The binder covered a surface of ADP-ribose pyrophosphatase from Bacillota where hydrophobic strand residues met a helix near the C-terminus, with acidic side chains around the rim.

Target sequence: MELKETTISSEKIYDGIIISVEKDTVRLPNGNTSVREVVRHPGGVCVCAVDADLNLFFVRQFRYPYQMEILELPAGKLDKEGEDPYEGALRELKEETGIIAADMMPLGEIYPSVGFTDEVIHLYLAVNIEQKEQCLDEDEFINVEKIPLGKAVEMSLKGELRDAKTVACVLKAYIILEQLQREAEQSQGKEQ

Starting minibinder, 64 residues: MKSSFRELVREVIKEAAKRIEEGRSKDDRRWGRGLLAIILLILKRAGHPEYDEIIEEIEEVLAR

The predicted pose of the binder on its target:
Amino acid sequence: MELKETTISSEKIYDGIIISVEKDTVRLPNGNTSVREVVRHPGGVCVCAVDADLNLFFVRQFRYPYQMEILELPAGKLDKEGEDPYEGALRELKEETGIIAADMMPLGEIYPSVGFTDEVIHLYLAVNIEQKEQCLDEDEFINVEKIPLGKAVEMSLKGELRDAKTVACVLKAYIILEQLQREAEQSQGKEQ
Amino acid sequence: MKSSFRELVREVIKEAAKRIEEGRSKDDRRWGRGLLAIILLILKRAGHPEYDEIIEEIEEVLAR
């Protein structure tokens, strides 16, 4: 079955500071027309920074849409058209937590809400970290929390972390780190 | 049966070094560097002296 929808016309309903909203008329695979409401977003990054003791660095900040403080991994939107997400991730990590990472492994991309936005979030696992001071924007208020990897995974599984990019990034990081740690320890610890 | 983990890590080091030096894209080089950095973290945490040579090899590649 053909699935593609083609744009007939596009009307910008709102042009905001961060997002824009379009109301598009589209042609469906059956030839009929329909409406699609799309939120355009510049994209974002999310970083799981890990220290030598396998602690993760979270941020806690007020998320206005939910009217509550949310615990999440360091994250932010890409600032400029064509900004390299890897460099954006390093920048956001440093700005929000003061952490400088020497190396990061890309963990892929996620689409946080496929039904209405084109937002793409790039995920990273960052290691070889050094702690410096935060460099927050004047309207940002962020507390940094250090949480052991095992605890963060437990929180993810229990639904205590509710931010989708955070859960995805924590669990992807856990799978990679835990498997390698198990293999390294089993290879040397077999004489028991 | 000898663990193949040490042998696997040496193969990963060779492939990652090749990607870092000869990679066709930034993403290949970043992936190679990131993977080695993660392995380095894990080997240092394990703390077994038998990994000292491998650790030095990884550190040399990452220093390039």
């Amino acid at each position: 079955m053909e699935l593609k929808e083609t744009t007939i016309s596009s009307e910008k309903i709102y042009d905001g500071i961060i997002i824009s909203v379009e109301k598009d008329t589209v042609r469906l695979p059956n030839g009929n027309t329909s409406v699609r409401e799309v939120v355009r977003h510049p994209g974002g990054v999310c970083v799981c920074a890990v220290d030598a003791d396998l602690n993760l660095f979270f941020v806690r900040q007020f998320r206005y849409p939910y009217q509550m403080e949310i615990l999440e991994l360091p994250a932010g939107k890409l600032d400029k058209e064509g900004e390299d997400p890897y460099e954006g991730a390093l920048r956001e990590l440093k700005e929000e937590t003061g952490i400088i990472a020497a190396d990061m492994m890309p963990l892929g991309e996620i689409y946080p809400s496929v039904g209405f936005t084109d937002e793409v979030i790039h995920l990273y696992l960052a290691v070889n970290i050094e702690q410096k001071e935060q460099c927050l924007d004047e309207d940002e208020f962020i507390n940094v929390e250090k949480i052991p990897l095992g605890k963060a995974v437990e929180m993810s599984l229990k639904g205590e972390l509710r931010d989708a990019k955070t859960v995805a990034c924590v669990l992807k990081a856990y799978i990679i780190l835990e498997q390698l740690q198990r293999e390294a320890e089993q290879s040397q610890g077999k004489e028991q | 049966m000898k663990s193949s983990f040490r042998e696997l890590v040496r193969e990963v080091i060779k492939e990652a070094a090749k990607r870092i030096e000869e990679g066709r894209s930034k993403d290949d080089r970043r992936w190679g560097r990131g993977l080695l950095a993660i392995i380095l973290l894990i080997l240092k945490r394990a703390g077994h002296p038998e990994y000292d040579e491998i650790i030095e090899e990884i550190e040399e590649v990452l220093a390039r």

Binder helix 2 supplied most of the interface, setting R30 and R33 against target carboxylates and I38, L41 and I42 against largely nonpolar surface. Binder F5, H48 and Y51 lay along target E183 to Q188. All structures and changes in binding were computed, and none was measured experimentally. Each trial applied its swaps to the parent sequence, the best design up to that point.

## Trial 1

S3→L, K14→E and Y51→F left predicted binding about the same, so the parent sequence was kept. Binder position 3 lost its hydrogen bond to target S187, while position 14 stayed off the interface. F51 rested against target A184 instead of hydrogen-bonding to its backbone, suggesting that neither lost bond was essential.

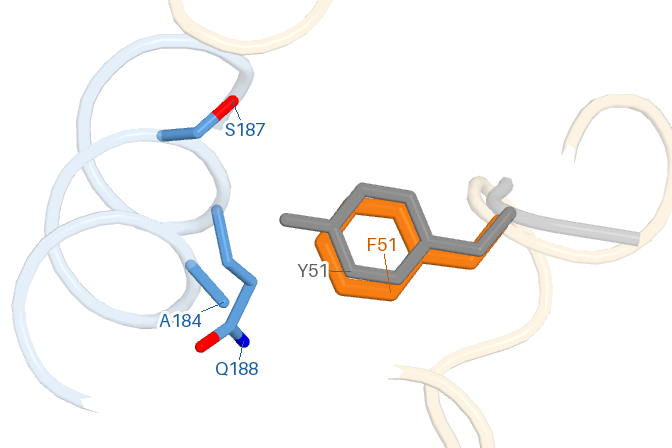
Y51→F near target A184, S187 and Q188, with the old side chain gray, the new one orange and target residues blue. These views use one predicted model apiece and draw its polar contacts as dashes; the description keeps to bonds found in a majority of the models.

## Trial 2

R33→Y, L41→V and R45→Y gave a large predicted loss and were discarded. In the parent sequence, R33 formed a salt bridge with target D103, L41 touched target A52, and R45 hydrogen-bonded to the A52 backbone. The variant could not be placed reliably on the target, so the loss of these interactions was only a plausible cause.

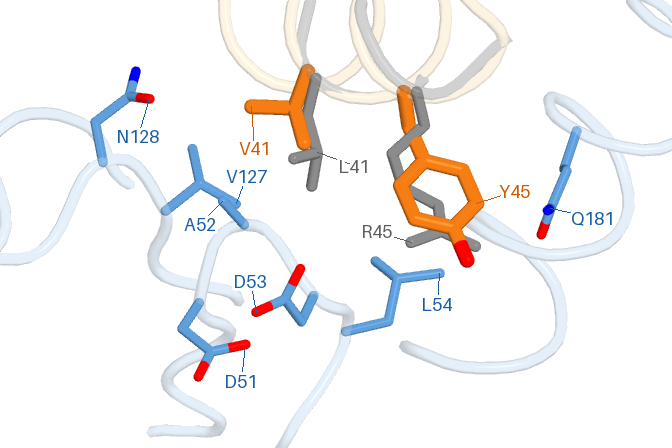
R45→Y and L41→V beside target A52, L54 and V127.

## Trial 3

L41→D, R45→W and H48→S were predicted to impair binding severely and were rejected. The original side chains had contacted target A52, L54 and Q188, but the variant had no dependable modelled position. A carboxylate at binder position 41 probably suited its nonpolar surroundings poorly, although that swap was not isolated.

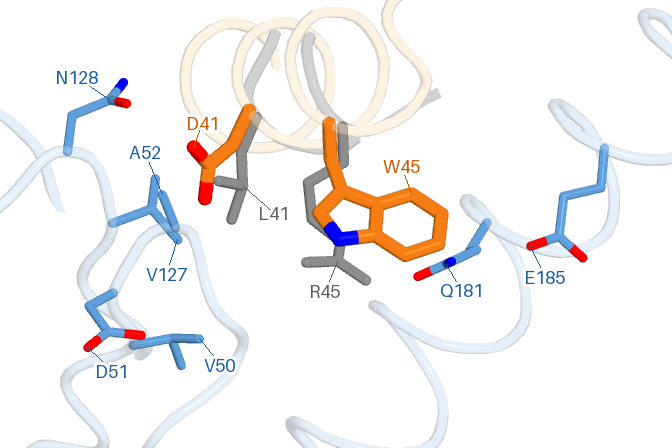
R45→W and L41→D near target V50, A52 and Q181.

## Trial 4

R30→H, H48→Q and Y51→T produced a predicted loss and were not retained. Binder H30 lay against target Y86 and P106 but lacked the arginine's salt bridges to D84 and E87, as expected of a shorter, mostly neutral side chain. Q48 still met target Q188, whereas T51 no longer reached A184. A new salt bridge from binder K26 to target D84 apparently did not compensate.

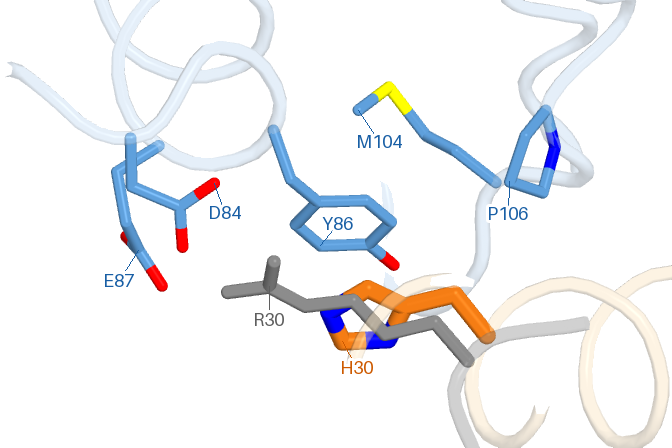
R30→H beside target D84, Y86, E87 and P106.

## Trial 5

A46→V and H48→K were predicted to improve binding, and both entered the parent sequence. Valine reached target A184 and E185, where alanine had made no lasting contact. Histidine had leaned on target Q188, while lysine lay along E185 and hydrogen-bonded to the backbone of A184 and E185. An amino group suits the exposed carbonyls at a helix end, but either swap could have supplied the gain.

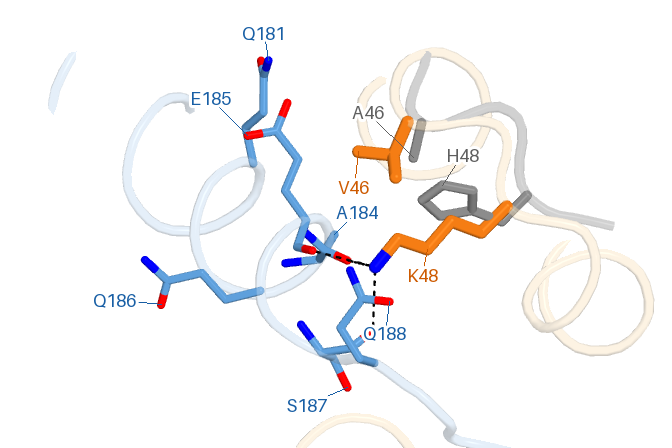
H48→K and A46→V near target A184, E185 and Q188.

## Trial 6

R6→L, L8→K and I38→V brought a predicted gain and were carried forward. Binder V38 kept the isoleucine's contacts with target M105, L125 and V127; position 6 only grazed the target, and position 8 stayed clear. Binder R33 and I39 gained packing against target D103 and L180, respectively. The smaller valine may have let the helix settle, though the contacts offered no firm explanation.

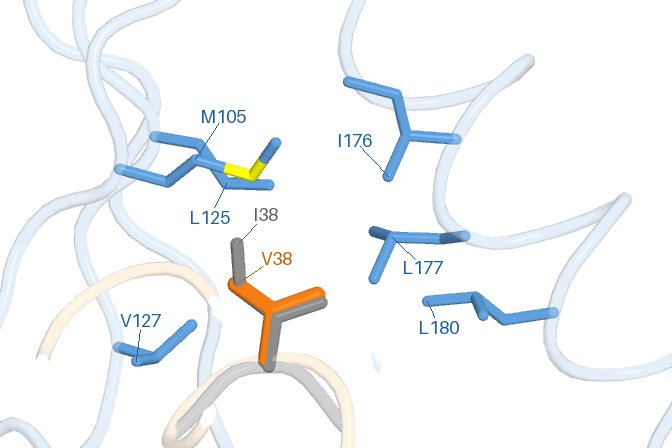
I38→V among target M105, L125 and V127.

## Trial 7

S4→W, F5→N and K48→L were predicted to diminish binding and were dropped. Binder W4 found new contacts with target L180 and E183, but N5 merely brushed E183, where phenylalanine had covered E183, A184 and S187. L48 touched target Q188 without the lysine's hydrogen bonds, and binder I39 left L180. These losses seemingly outweighed anything the tryptophan added.

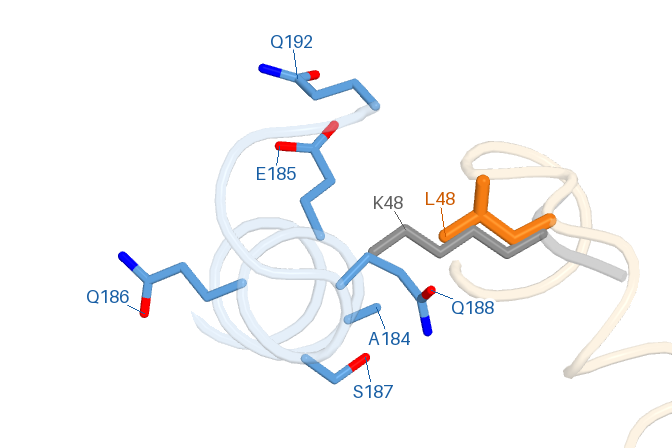
K48→L near target A184, E185 and Q188.

## Trial 8

R30→K and R33→N led to a predicted loss, leaving the parent sequence in place. K30 preserved the salt bridges to target D84 and E87, whereas neutral N33 gave up the bridge to D103 and scarcely reached it. That change was the likelier cause, although binder D27 also came near the like-charged target D84.

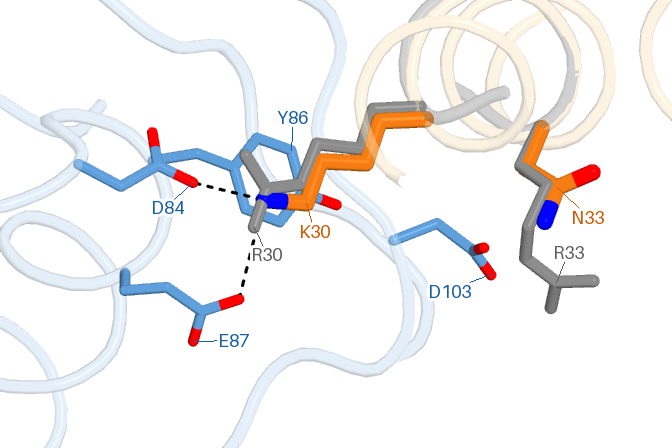
R30→K and R33→N beside target D84, E87 and D103.

## Trial 9

F5→L and V46→I resulted in a large predicted loss and were rejected. L5 no longer reached target S187, and I46 kept A184 but lost E185. Binder K48, though unchanged, lost its hydrogen bonds to target A184 and E185 and its packing against E185. Two conservative swaps thus appeared to have dislodged a neighbour from the helix end.

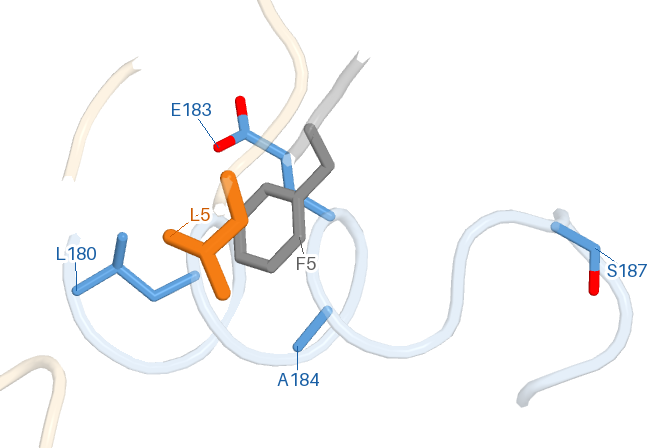
F5→L near target E183, A184 and S187.

## Trial 10

F5→N, L41→W and K48→S were predicted to impair binding, and none was kept. Where leucine had met only target A52, W41 spread over V50, L54, V127 and L177. However, N5 retained only target S187, S48 lacked the lysine's hydrogen bonds, and binder A37, I39 and I42 lost contacts. Any benefit from the larger ring may have been masked.

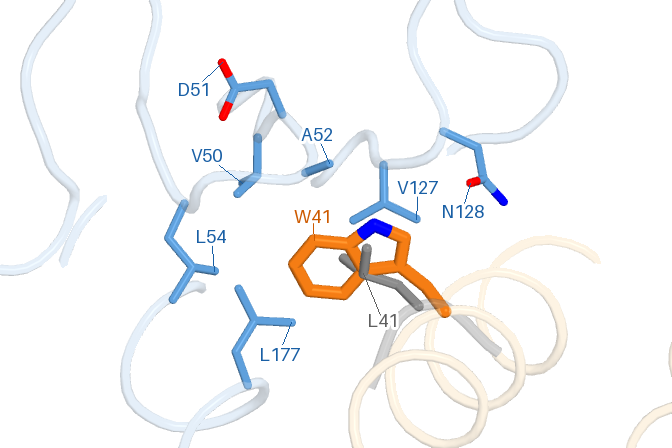
L41→W among target V50, L54, V127 and L177.

## Trial 11

M1→K, R30→Y and G34→V were predicted to diminish binding sharply and were discarded. Position 1 remained free, and Y30 lost the arginine's hold on target D84, Y86 and E87, although binder R29 took over D84 and Y86. V34 pressed against target M104 and M105, which glycine had hardly touched. Its bulk may have shifted the helix, since binder R33, V38 and R45 all lost contacts and binder D28 approached the acidic target D103.

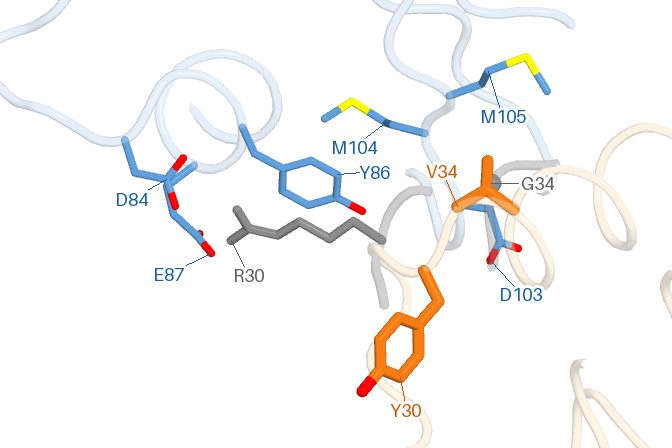
G34→V and R30→Y near target D84, Y86, M104 and M105.

## Trial 12

W31→Y, L41→F and Y51→F were predicted to boost binding and joined the parent sequence. F41 kept target A52 and added V50, D51, L54, V127 and L177, a mostly hydrophobic patch suited to an aromatic ring. Y31 met target P106, whereas W31 had by then no stable contact. F51 stayed on target A184 without the hydrogen bond, and binder A37 and I39 lost contacts. F41 seemed the likeliest contributor, but it was not tested alone.

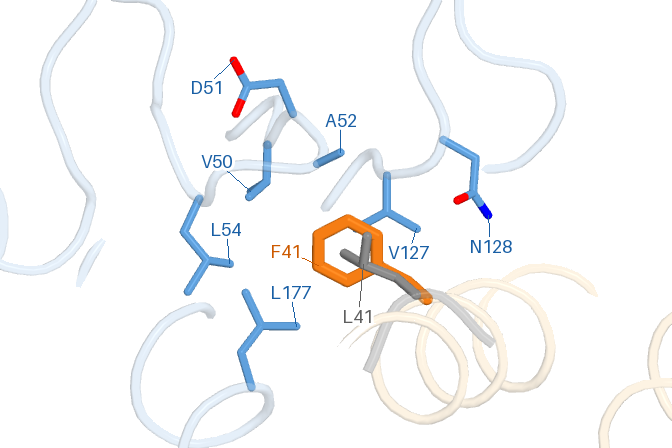
L41→F among target V50, A52, L54, V127 and L177.

## Trial 13

S4→T and E50→S made no appreciable difference to predicted binding and were not adopted. Binder S4 had only skimmed target K190, and E50 the loop from S187 to G189. Neither replacement held a contact, so these peripheral encounters probably mattered little. Binder F41 additionally touched target N128.

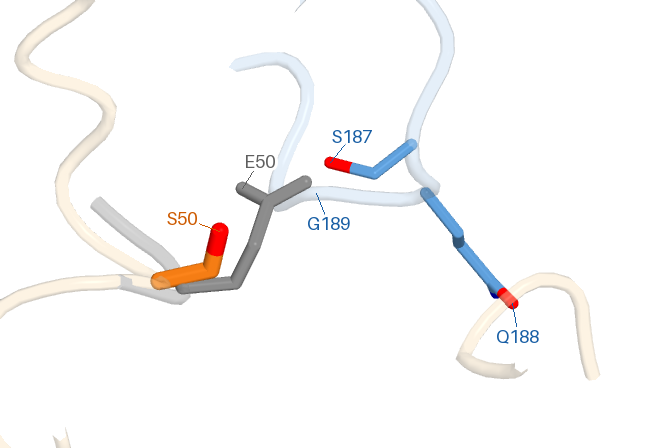
E50→S near target S187, Q188 and G189.

## Trial 14

R10→D, R45→E and K48→M gave a predicted loss, and the parent sequence stood. Position 10 lay off the interface. E45 lost the hydrogen bond to target A52 and the contact with L54, ending up near the acidic D53. M48 lay against target E185 and Q188 but could not reproduce the lysine's backbone hydrogen bonds. Removing donors at both sites plausibly explained the result.

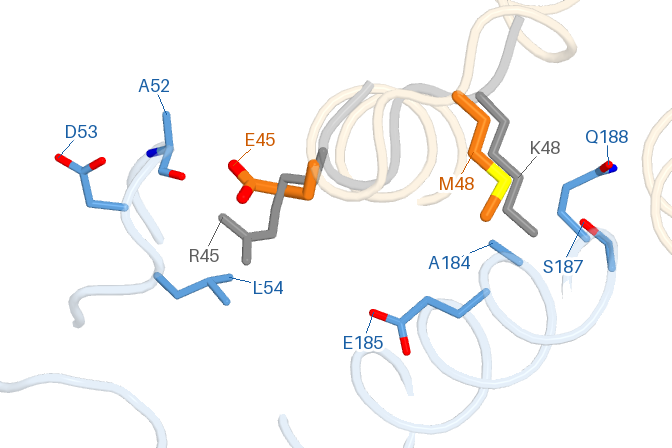
K48→M and R45→E near target A52, D53, A184 and E185.

## Trial 15

R10→Y, I42→L and F51→Q were predicted to impair binding and were set aside. Y10 did not engage the target, and L42 met the same target residues as isoleucine: L177, L180 and Q181. Q51 exchanged aromatic packing against target A184 for a hydrogen bond to S187. Either that exchange or the altered branching at position 42 could have been responsible.

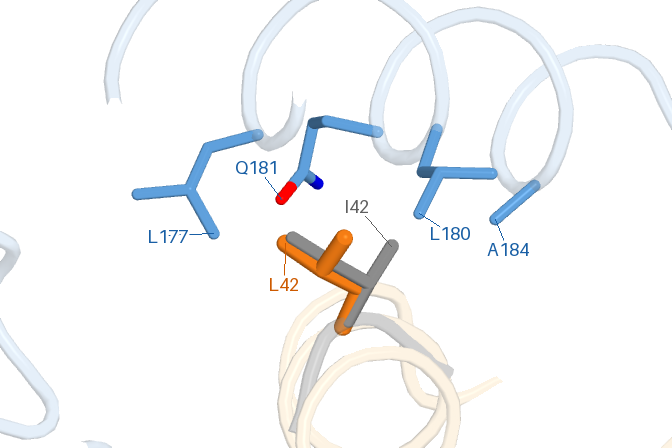
I42→L beside target L177, L180 and Q181.

## Trial 16

With S25→D and E50→S, predicted binding was essentially unchanged, and the parent sequence was retained. Position 25 made no persistent contact in either form, and S50 only brushed target E191. As in trial 13, the glutamate at binder position 50 appeared dispensable.

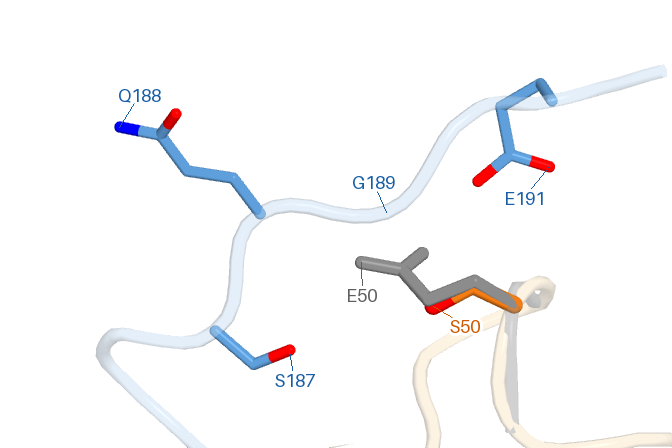
E50→S near target S187, Q188 and E191.

## Trial 17

E7→L, R30→K and R45→D caused a large predicted loss and were rejected. Position 7 stayed away from the target, and K30 again kept its salt bridges. D45 abandoned target A52 and L54 for a hydrogen bond to Q181, while binder S3 gained one to target S187. The short, acidic residue at position 45 was the main suspect, though a cost from K30 could not be excluded.

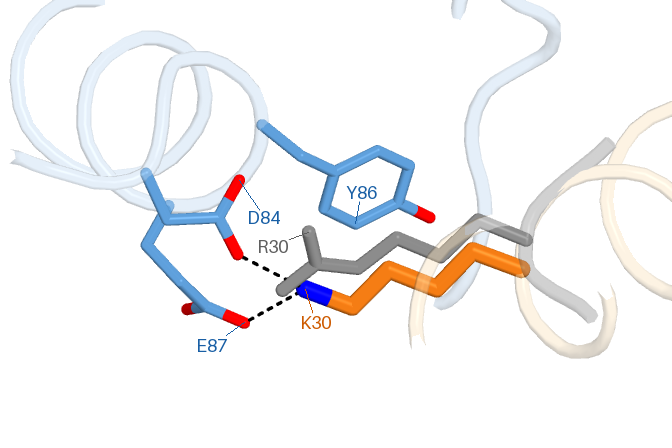
R30→K beside target D84, Y86 and E87.

## What the predictions favored

The best design came from trial 12, with a confidently modelled interface and a large predicted gain over the start. It carried R6→L, L8→K, W31→Y, I38→V, L41→F, A46→V, H48→K and Y51→F.

Final sequence: MKSSFLEKVREVIKEAAKRIEEGRSKDDRRYGRGLLAVILFILKRVGKPEFDEIIEEIEEVLAR

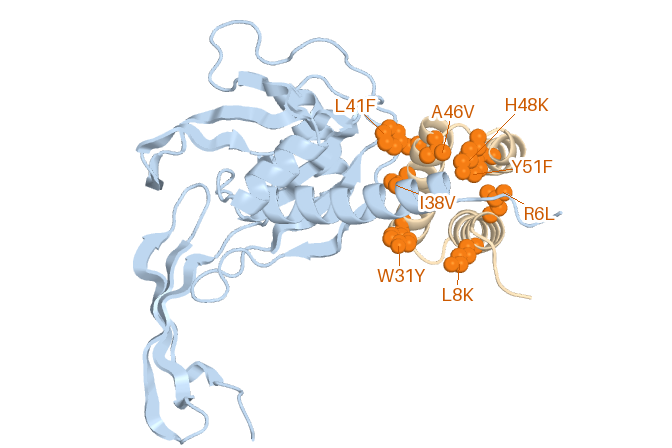
The final complex, with the target pale blue, the binder pale orange and side chains that differ from the start as orange spheres.

Because swaps came in groups, preferences at single positions remained inferences. The predictions favored a hydrophobic centre on binder helix 2: V38 against target M105 and L125, aromatic F41 over V50, L54, V127 and L177, and I42 along L177 to Q181. Around it they favored long, basic binder side chains, with R30 facing target D84 and E87, R33 facing D103, and R45 and K48 donating hydrogen bonds to the target backbone at A52 and the helix end, respectively. Binder F5, V46 and an aromatic residue at position 51 enclosed target A184.

Designs fared worse in the predictions when they removed those positive charges, placed acids at binder positions 41 or 45, shrank F5 or added bulk at G34. Changes at binder positions 3, 14, 25 and 50 appeared to matter little.